# Fitting a minibinder to a Reinekea protein

The starting design is a 63-residue minibinder that lays helix 1, helix 4 and nearby loops against its target, a putative DNA polymerase with exonuclease activity from Reinekea (possibly a single domain of it). All structures and outcomes here are computed, not measured in a laboratory.

Target sequence: MVNWFRKQRPAWPDARVLVLDLEMTGLNAQEDSIISAGWVVIEQGRIELSLAGHQYFQPTAMMASDVSASAHIHMITDHLLEQQGQPLGHWLQRLNGDLLADRWVFHHAPIDMAFLKMFSQRLDIVLPSVTIEDTVLLEQKRFSDLTLESQQQLSLTACRARHRLPAYRQHHALSDALATAELYLALMTDSQ

Starting binder: MTREERRARWLEALKRFLRALAPDIDADELDDMDADEVRARLREMGIPPEYSLRRFGAGDPDR

Folding the sequences together gives this model.
């Protein structure tokens, strides 16, 4: 009877899934910053495009010069961030609001999660309690079952190709989030 | 919700997706696009969401 007060997490496909991709100035959450986020929502096992979105984040005074060094890879300029950026803290609060979900999905979760945890702590924002899933790990589990141990391509592009998903041009957080959502759905429907 | 209302919502979702990918697109031009024009622009960018909506999505009025 004690479990009456515990939140029940819906099973697939009833879970609401938030698929996330972050663009950062580098790979070190202590030294680098989040430039943008893209997201796609899955409900009832289907993509709900009307809930998808993208947000650029305001640079701090110290970030403006660092962004130019990474702009070629992320296709982001200092001018765009100044004109369209929003405070990161406002977006992090949406994770407890209109973006609240039962699961978060990433392609290679440890990097993005390190950034989310670092900045939520710095901004004194409590992240919601969610199940974290990683399409790299899901693909790797399937890959190891096929005994193809020499295969080392767990990039989003390589994983998608194995599932016969179309090739997309990358380098935008929203398009990468959509690409990850498609891969996740293929993994969840083909996981026999 | 009617079929026409579903089409309108789906078109608005496509336009919002295109605007996120091309933030400098003229707002009046975007407002005037129909679904075929939005899909054509997204295909030119190599990132068309209609594949996902056709296979994995909900709200496509033609499903």
């Amino acid at each position: 009877m004690v479990n009456w007060f515990r939140k029940q997490r819906p099973a697939w496909p009833d879970a609401r899934v938030l698929v996330l991709d972050l663009e950062m100035t580098g790979l070190n959450a202590q030294e680098d910053s989040i430039i943008s986020a893209g997201w796609v929502v899955i409900e009832q096992g289907r993509i709900e495009l009307s809930l998808a979105g993208h947000q650029y984040f305001q640079p701090t005074a110290m970030m403006a010069s660092d962004v130019s060094a990474s702009a070629h890879i992320h296709m982001i300029t200092d001018h765009l961030l100044e004109q369209q950026g929003q405070p990161l803290g406002h977006w992090l609060q949406r994770l407890n609001g209109d973006l609240l979900a039962d699961r978060w999905v990433f392609h290679h979760a440890p990097i993005d999660m390190a950034f989310l945890k670092m900045f939520s702590q710095r901004l004194d924002i409590v992240l919601p309690s969610v199940t974290i899933e990683d399409t790299v790990l899901l693909e790797q589990k399937r890959f190891s079952d096929l005994t193809l141990e020499s295969q080392q391509q767990l990039s989003l592009t390589a994983c998608r190709a194995r599932h016969r998903l179309p090739a997309y041009r990358q380098h935008h957080a929203l398009s990468d989030a959509l690409a990850t959502a498609e891969l996740y759905l293929a993994l969840m429907t083909d996981s026999q | 919700m009617t079929r026409e209302e579903r089409r309108a919502r789906w078109l608005e979702a496509l336009k919002r997706f295109l605007r996120a990918l091309a933030p400098d697109i003229d707002a009046d031009e975007l407002d005037d696009m129909d679904a075929d024009e939005v899909r054509a622009r997204l295909r030119e960018m190599g990132i068309p969401p209609e594949y996902s909506l056709r296979r994995f999505g909900a709200g496509d009025p033609d499903r």

On helix 1, binder Phe17 rests against a hydrophobic patch of target Leu49, Leu174 and Leu178. Binder Gly46, in the loop before helix 4, hydrogen-bonds backbone to backbone with target Arg169. On helix 4, binder Tyr51 meets target Pro166, and binder Ser52 hydrogen-bonds to target Glu182. Each variant is made from the best design so far and compared with it.

## Helix 1 and the loops

Problem: What does F17N/P48M do, in helix 1 and the loop before helix 4?

Solution: It ranks far worse and is dropped, with no reliable placement on the target. Binder Pro48 only grazes target Tyr168, whereas Phe17 covers the leucine patch. Polar asparagine is a poor partner for leucines and the likelier culprit, though neither mutation is tested alone.

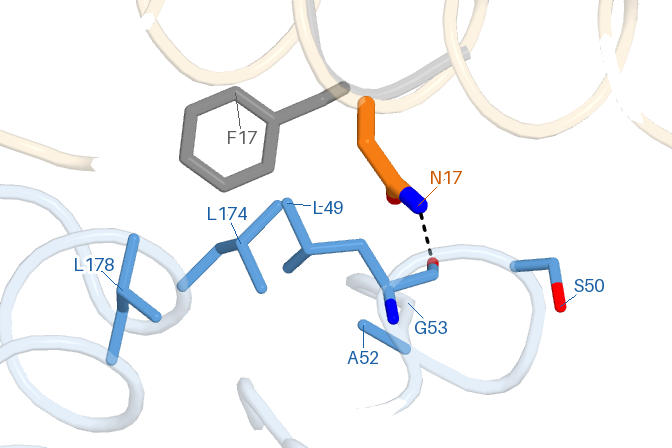
F17N near target Leu49, Leu174 and Leu178, with the old side chain gray, the new one orange and target residues blue. Only one of the repeated predictions is pictured each time, with dashes for its possible hydrogen bonds; the text follows the consensus of the predictions, so the two can differ.

Problem: How does W10R/A58S fare, in helix 1 and the tail?

Solution: It ranks better and becomes the best design so far. Binder Trp10 has no steady target contact, and Arg10 sits near the like charge of target Arg46. Ser58 gives up alanine's contacts with target Arg46 and Ile47, and binder Phe56 also lets go of target Ile47. None of this explains the gain, which may come from new contacts of binder Pro48, Tyr51 and Leu53 with target Pro166, Glu182 and Leu178, respectively.

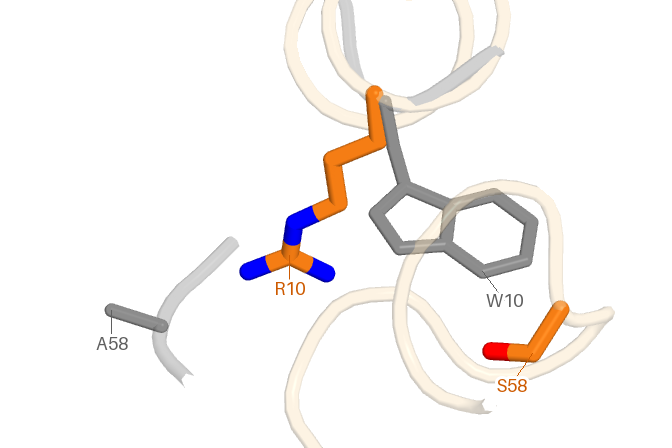
W10R/A58S, with the old binder laid onto the new pose and no target residue close enough to draw.

Problem: What follows from the charge reversals R9E/D62R, also in helix 1 and the tail?

Solution: The variant ranks far worse, finds no dependable pose and is discarded. Neither original residue touches the target steadily, so the contacts leave this unexplained.

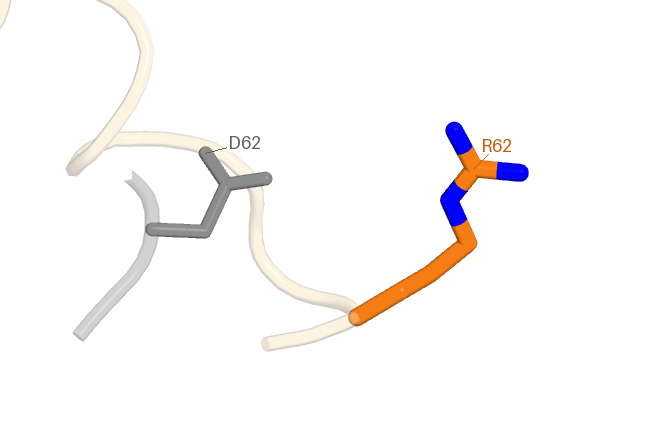
D62R laid onto the earlier pose, with no target residue near enough to show.

## Along helix 4

Problem: What happens with K15R/Y51E, in helices 1 and 4?

Solution: The modelled interface deteriorates sharply, and the pair is dropped. Binder position 15 has no steady contact either way. Tyr51 spans target Leu165, Pro166 and Glu182, while Glu51 keeps only Pro166. Trading a broad ring for a negative charge near an acidic residue plausibly costs packing and adds repulsion.

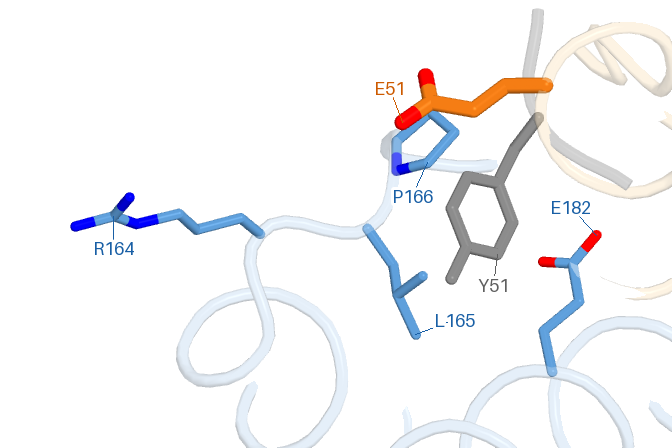
Y51E beside target Arg164, Leu165, Pro166 and Glu182.

Problem: How does P23A/L53I compare, changing a loop and helix 4?

Solution: It ranks worse and is not kept. Binder position 23 brushes target Gln84 with either residue. Leu53 reaches target Leu49 and Leu178, but Ile53 holds neither. Isoleucine branches closer to the backbone, so shape may matter here as well as hydrophobicity.

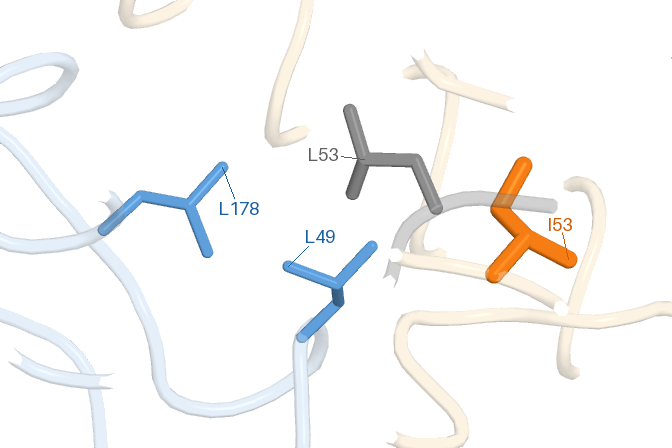
L53I with target Leu49 and Leu178.

Problem: What do the helix 4 neighbors Y51E/S52T do together?

Solution: They are predicted to weaken binding greatly and are set aside. Binder Glu51 retains none of tyrosine's steady contacts. Thr52 still lies against target Glu182, but without serine's hydrogen bond, and binder Gly46 loses its bond to target Arg169. This second setback involving Y51E casts suspicion on the glutamate.

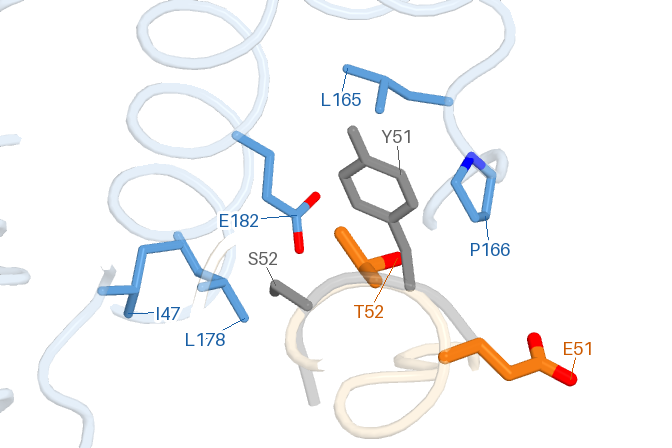
Y51E/S52T near target Leu165, Pro166, Leu178 and Glu182.

## The loop before helix 4 and the surrounding helices

Problem: What is the effect of M45Y/G46I, where helix 3 enters the loop?

Solution: It ranks far worse and is rejected, its placement uncertain. Binder Met45 only skims target Gln170, but Gly46 supplies the backbone bond to target Arg169. Glycine permits backbone angles that isoleucine resists, which this turn may need.

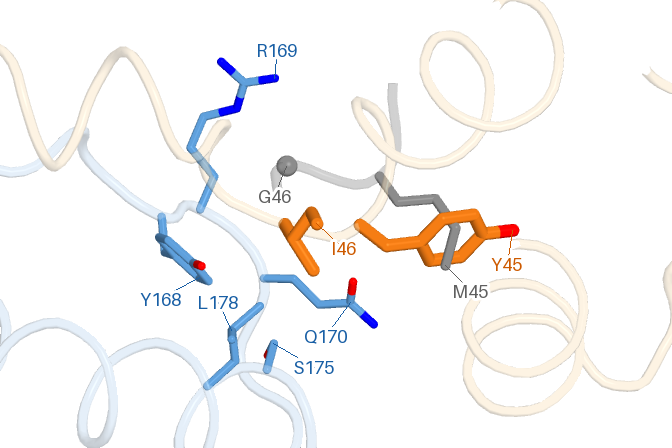
M45Y/G46I laid onto the earlier pose, near target Tyr168, Arg169 and Gln170.

Problem: Where does Y51E/S52I, on helix 4, rank?

Solution: Far worse, with no trustworthy pose, so it too is dropped. Besides removing the binder's ring from target Leu165 and Pro166, it removes the hydroxyl that bonds to target Glu182. Either loss could contribute.

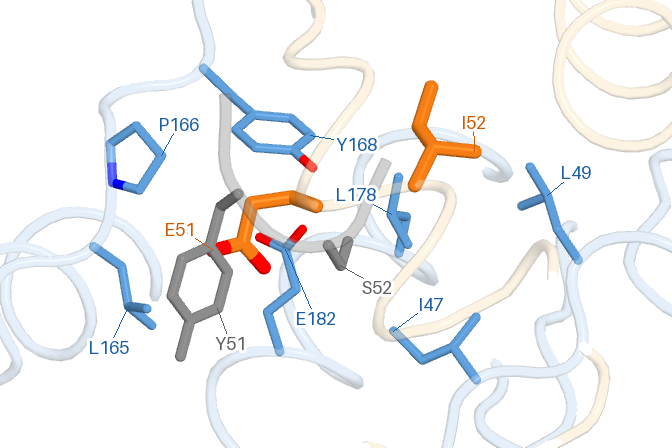
Y51E/S52I laid onto the earlier pose, near target Leu165, Pro166 and Glu182.

Problem: How does helix 1 respond to A13V/F17Y?

Solution: The pair is predicted to destabilize the complex severely and is discarded. No clear pose emerges. Binder Ala13 normally sits against target Leu49 and Ser50, where valine may be too bulky. Tyr17 would bring a hydroxyl to the leucine patch, which, like the earlier asparagine, suggests that polarity is unwelcome there.

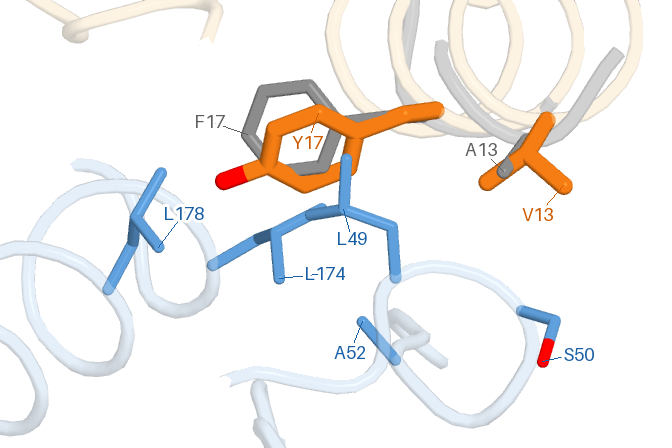
A13V/F17Y with target Leu49, Ser50, Leu174 and Leu178.

Problem: What comes of G46W/R63D, in the loop and at the tail's tip?

Solution: It ranks far worse, cannot be placed reliably and is dropped. Binder Arg63 has only a glancing contact with target Arg46. The likelier cause is bulky tryptophan disturbing the glycine turn beside target Arg169.

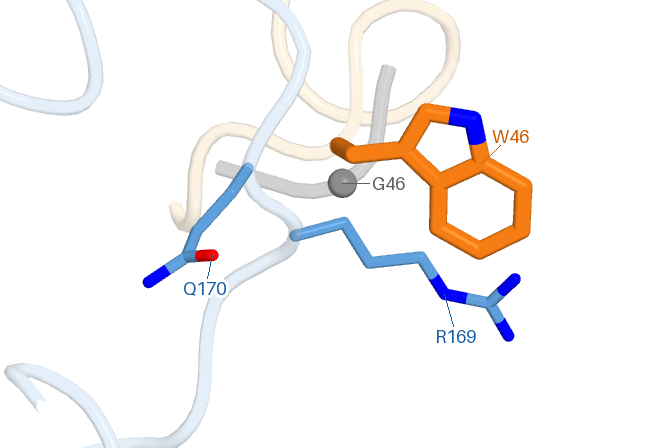
G46W beside target Arg169 and Gln170.

Problem: What about I47V/R63P, in the same two regions?

Solution: The modelled interface deteriorates greatly, and neither mutation is kept. Binder Ile47 nestles against target Tyr168, Gln170 and Ser175, whereas the shorter valine makes only faint contacts. Pro63 loses arginine's light touch on target Arg46. The pose shifts, perhaps because the loop no longer fills its space.

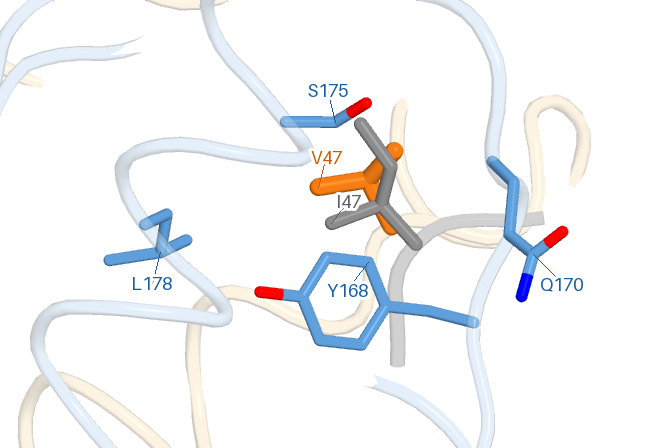
I47V among target Tyr168, Gln170, Ser175 and Leu178.

Problem: How does L21I/R55I fare, in helices 1 and 4?

Solution: It ranks far worse and is set aside, with no convincing pose. In the best design so far, binder Leu21 contacts target His172 and Leu174. Binder Arg55 lies against target Arg46 and bonds to the backbone of target Ile47. Disturbing these contacts may outweigh any relief from separating like charges.

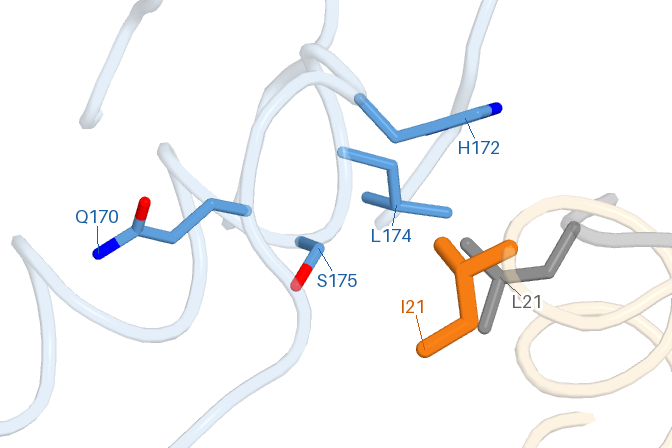
L21I near target Gln170, His172, Leu174 and Ser175.

## Helix 4 and the early part of helix 1

Problem: What does P49M/S52T do on helix 4?

Solution: It is predicted to strengthen binding greatly and becomes the best design so far. Binder Pro49 has no steady contact, but flexible, hydrophobic Met49 reaches target Leu49 and Leu178. Thr52 keeps the hydrogen bond to target Glu182 and, with an extra methyl group, also meets Leu178. Elsewhere, binder Leu14 meets target Leu49, and binder Arg9 bonds to target Ser50, although Tyr51 leaves target Glu182. Fuller coverage of the leucine patch probably helps, but neither mutation can take sole credit.

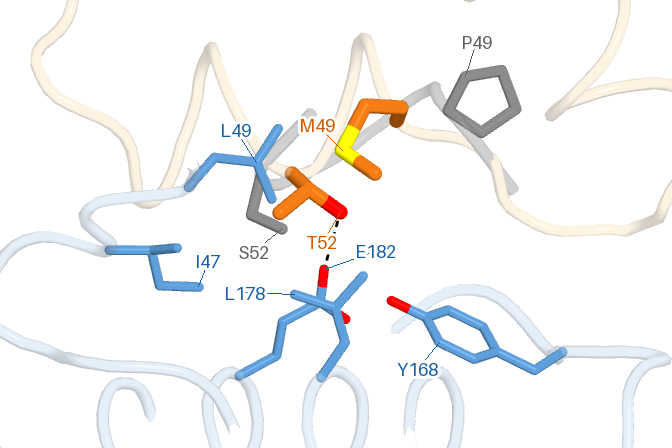
P49M/S52T with target Leu49, Leu178 and Glu182.

Problem: What happens when R9E/R55Y replaces arginines in helices 1 and 4?

Solution: The variant ranks worse and is dropped. Binder Glu9 loses the bond to target Ser50. Arg55, which now forms a salt bridge with target Asp190, gives way to an uncharged tyrosine that merely brushes target Arg46. Both polar links may be useful.

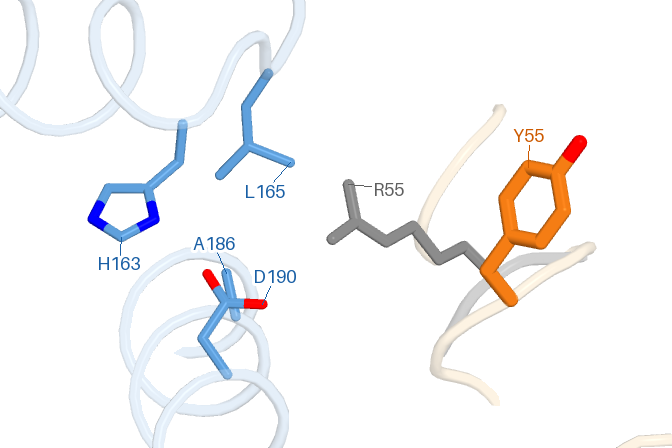
R55Y near target His163, Leu165, Ala186 and Asp190.

Problem: How does R9T/Y51M compare, in the same helices?

Solution: It is predicted to destabilize the complex strongly and is not kept. Binder Thr9 only grazes target Ser50, without arginine's hydrogen bond. Met51 contacts target Glu182 and Leu185 instead of Leu165 and Pro166, and binder Phe56 loses its regained hold on target Ile47. A flexible chain may be a poor substitute for the ring.

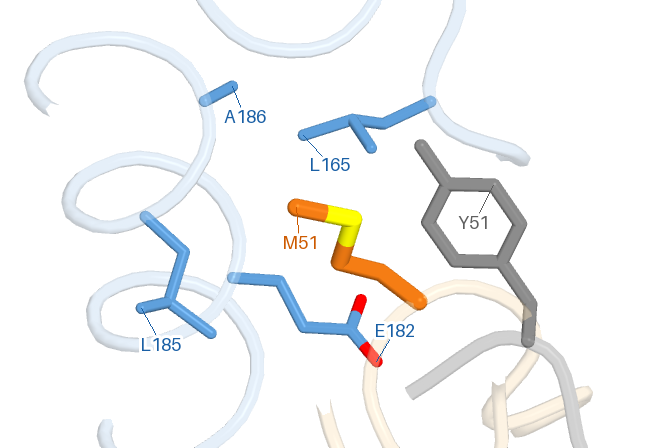
Y51M, with the old binder laid onto the new pose, near target Leu165, Glu182 and Leu185.

## The whole interface

The best design overall carries W10R/P49M/S52T/A58S. It ranks far better than the start, and its interface is predicted with confidence.

Final binder: MTREERRARRLEALKRFLRALAPDIDADELDDMDADEVRARLREMGIPMEYTLRRFGSGDPDR

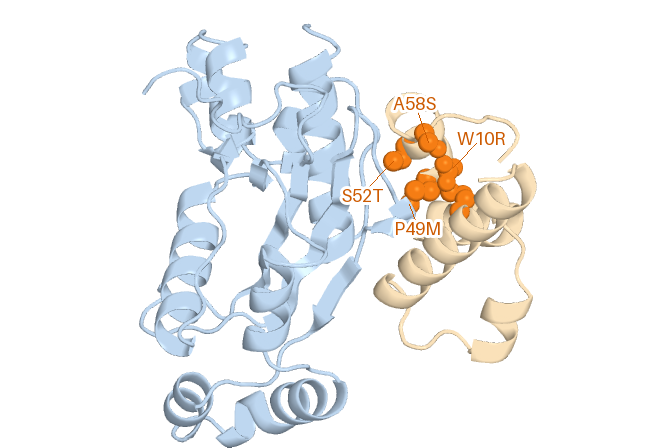
The final complex, with the target pale blue, the binder pale orange and side chains that differ from the start as orange spheres.

Because mutations come in pairs, preferences at single positions are inferences. The predictions favor hydrophobic coverage of the target's leucine patch by binder Phe17 and Met49, with a small residue at 13 and leucines retained at 21 and 53. In the binder's loop, they favor Gly46 for backbone bonding to target Arg169, followed by a full-sized Ile47.

On helix 4, they favor tyrosine at 51 against target Leu165 and Pro166, and a small hydroxyl-bearing residue at 52 for target Glu182. Binder Phe56, never mutated, adds aromatic packing, while arginines at 9 and 55 reach target Ser50 and Asp190. The predictions argue against polarity at binder position 17, bulk at 46, a shorter side chain at 47, and glutamate or methionine in place of the ring at 51.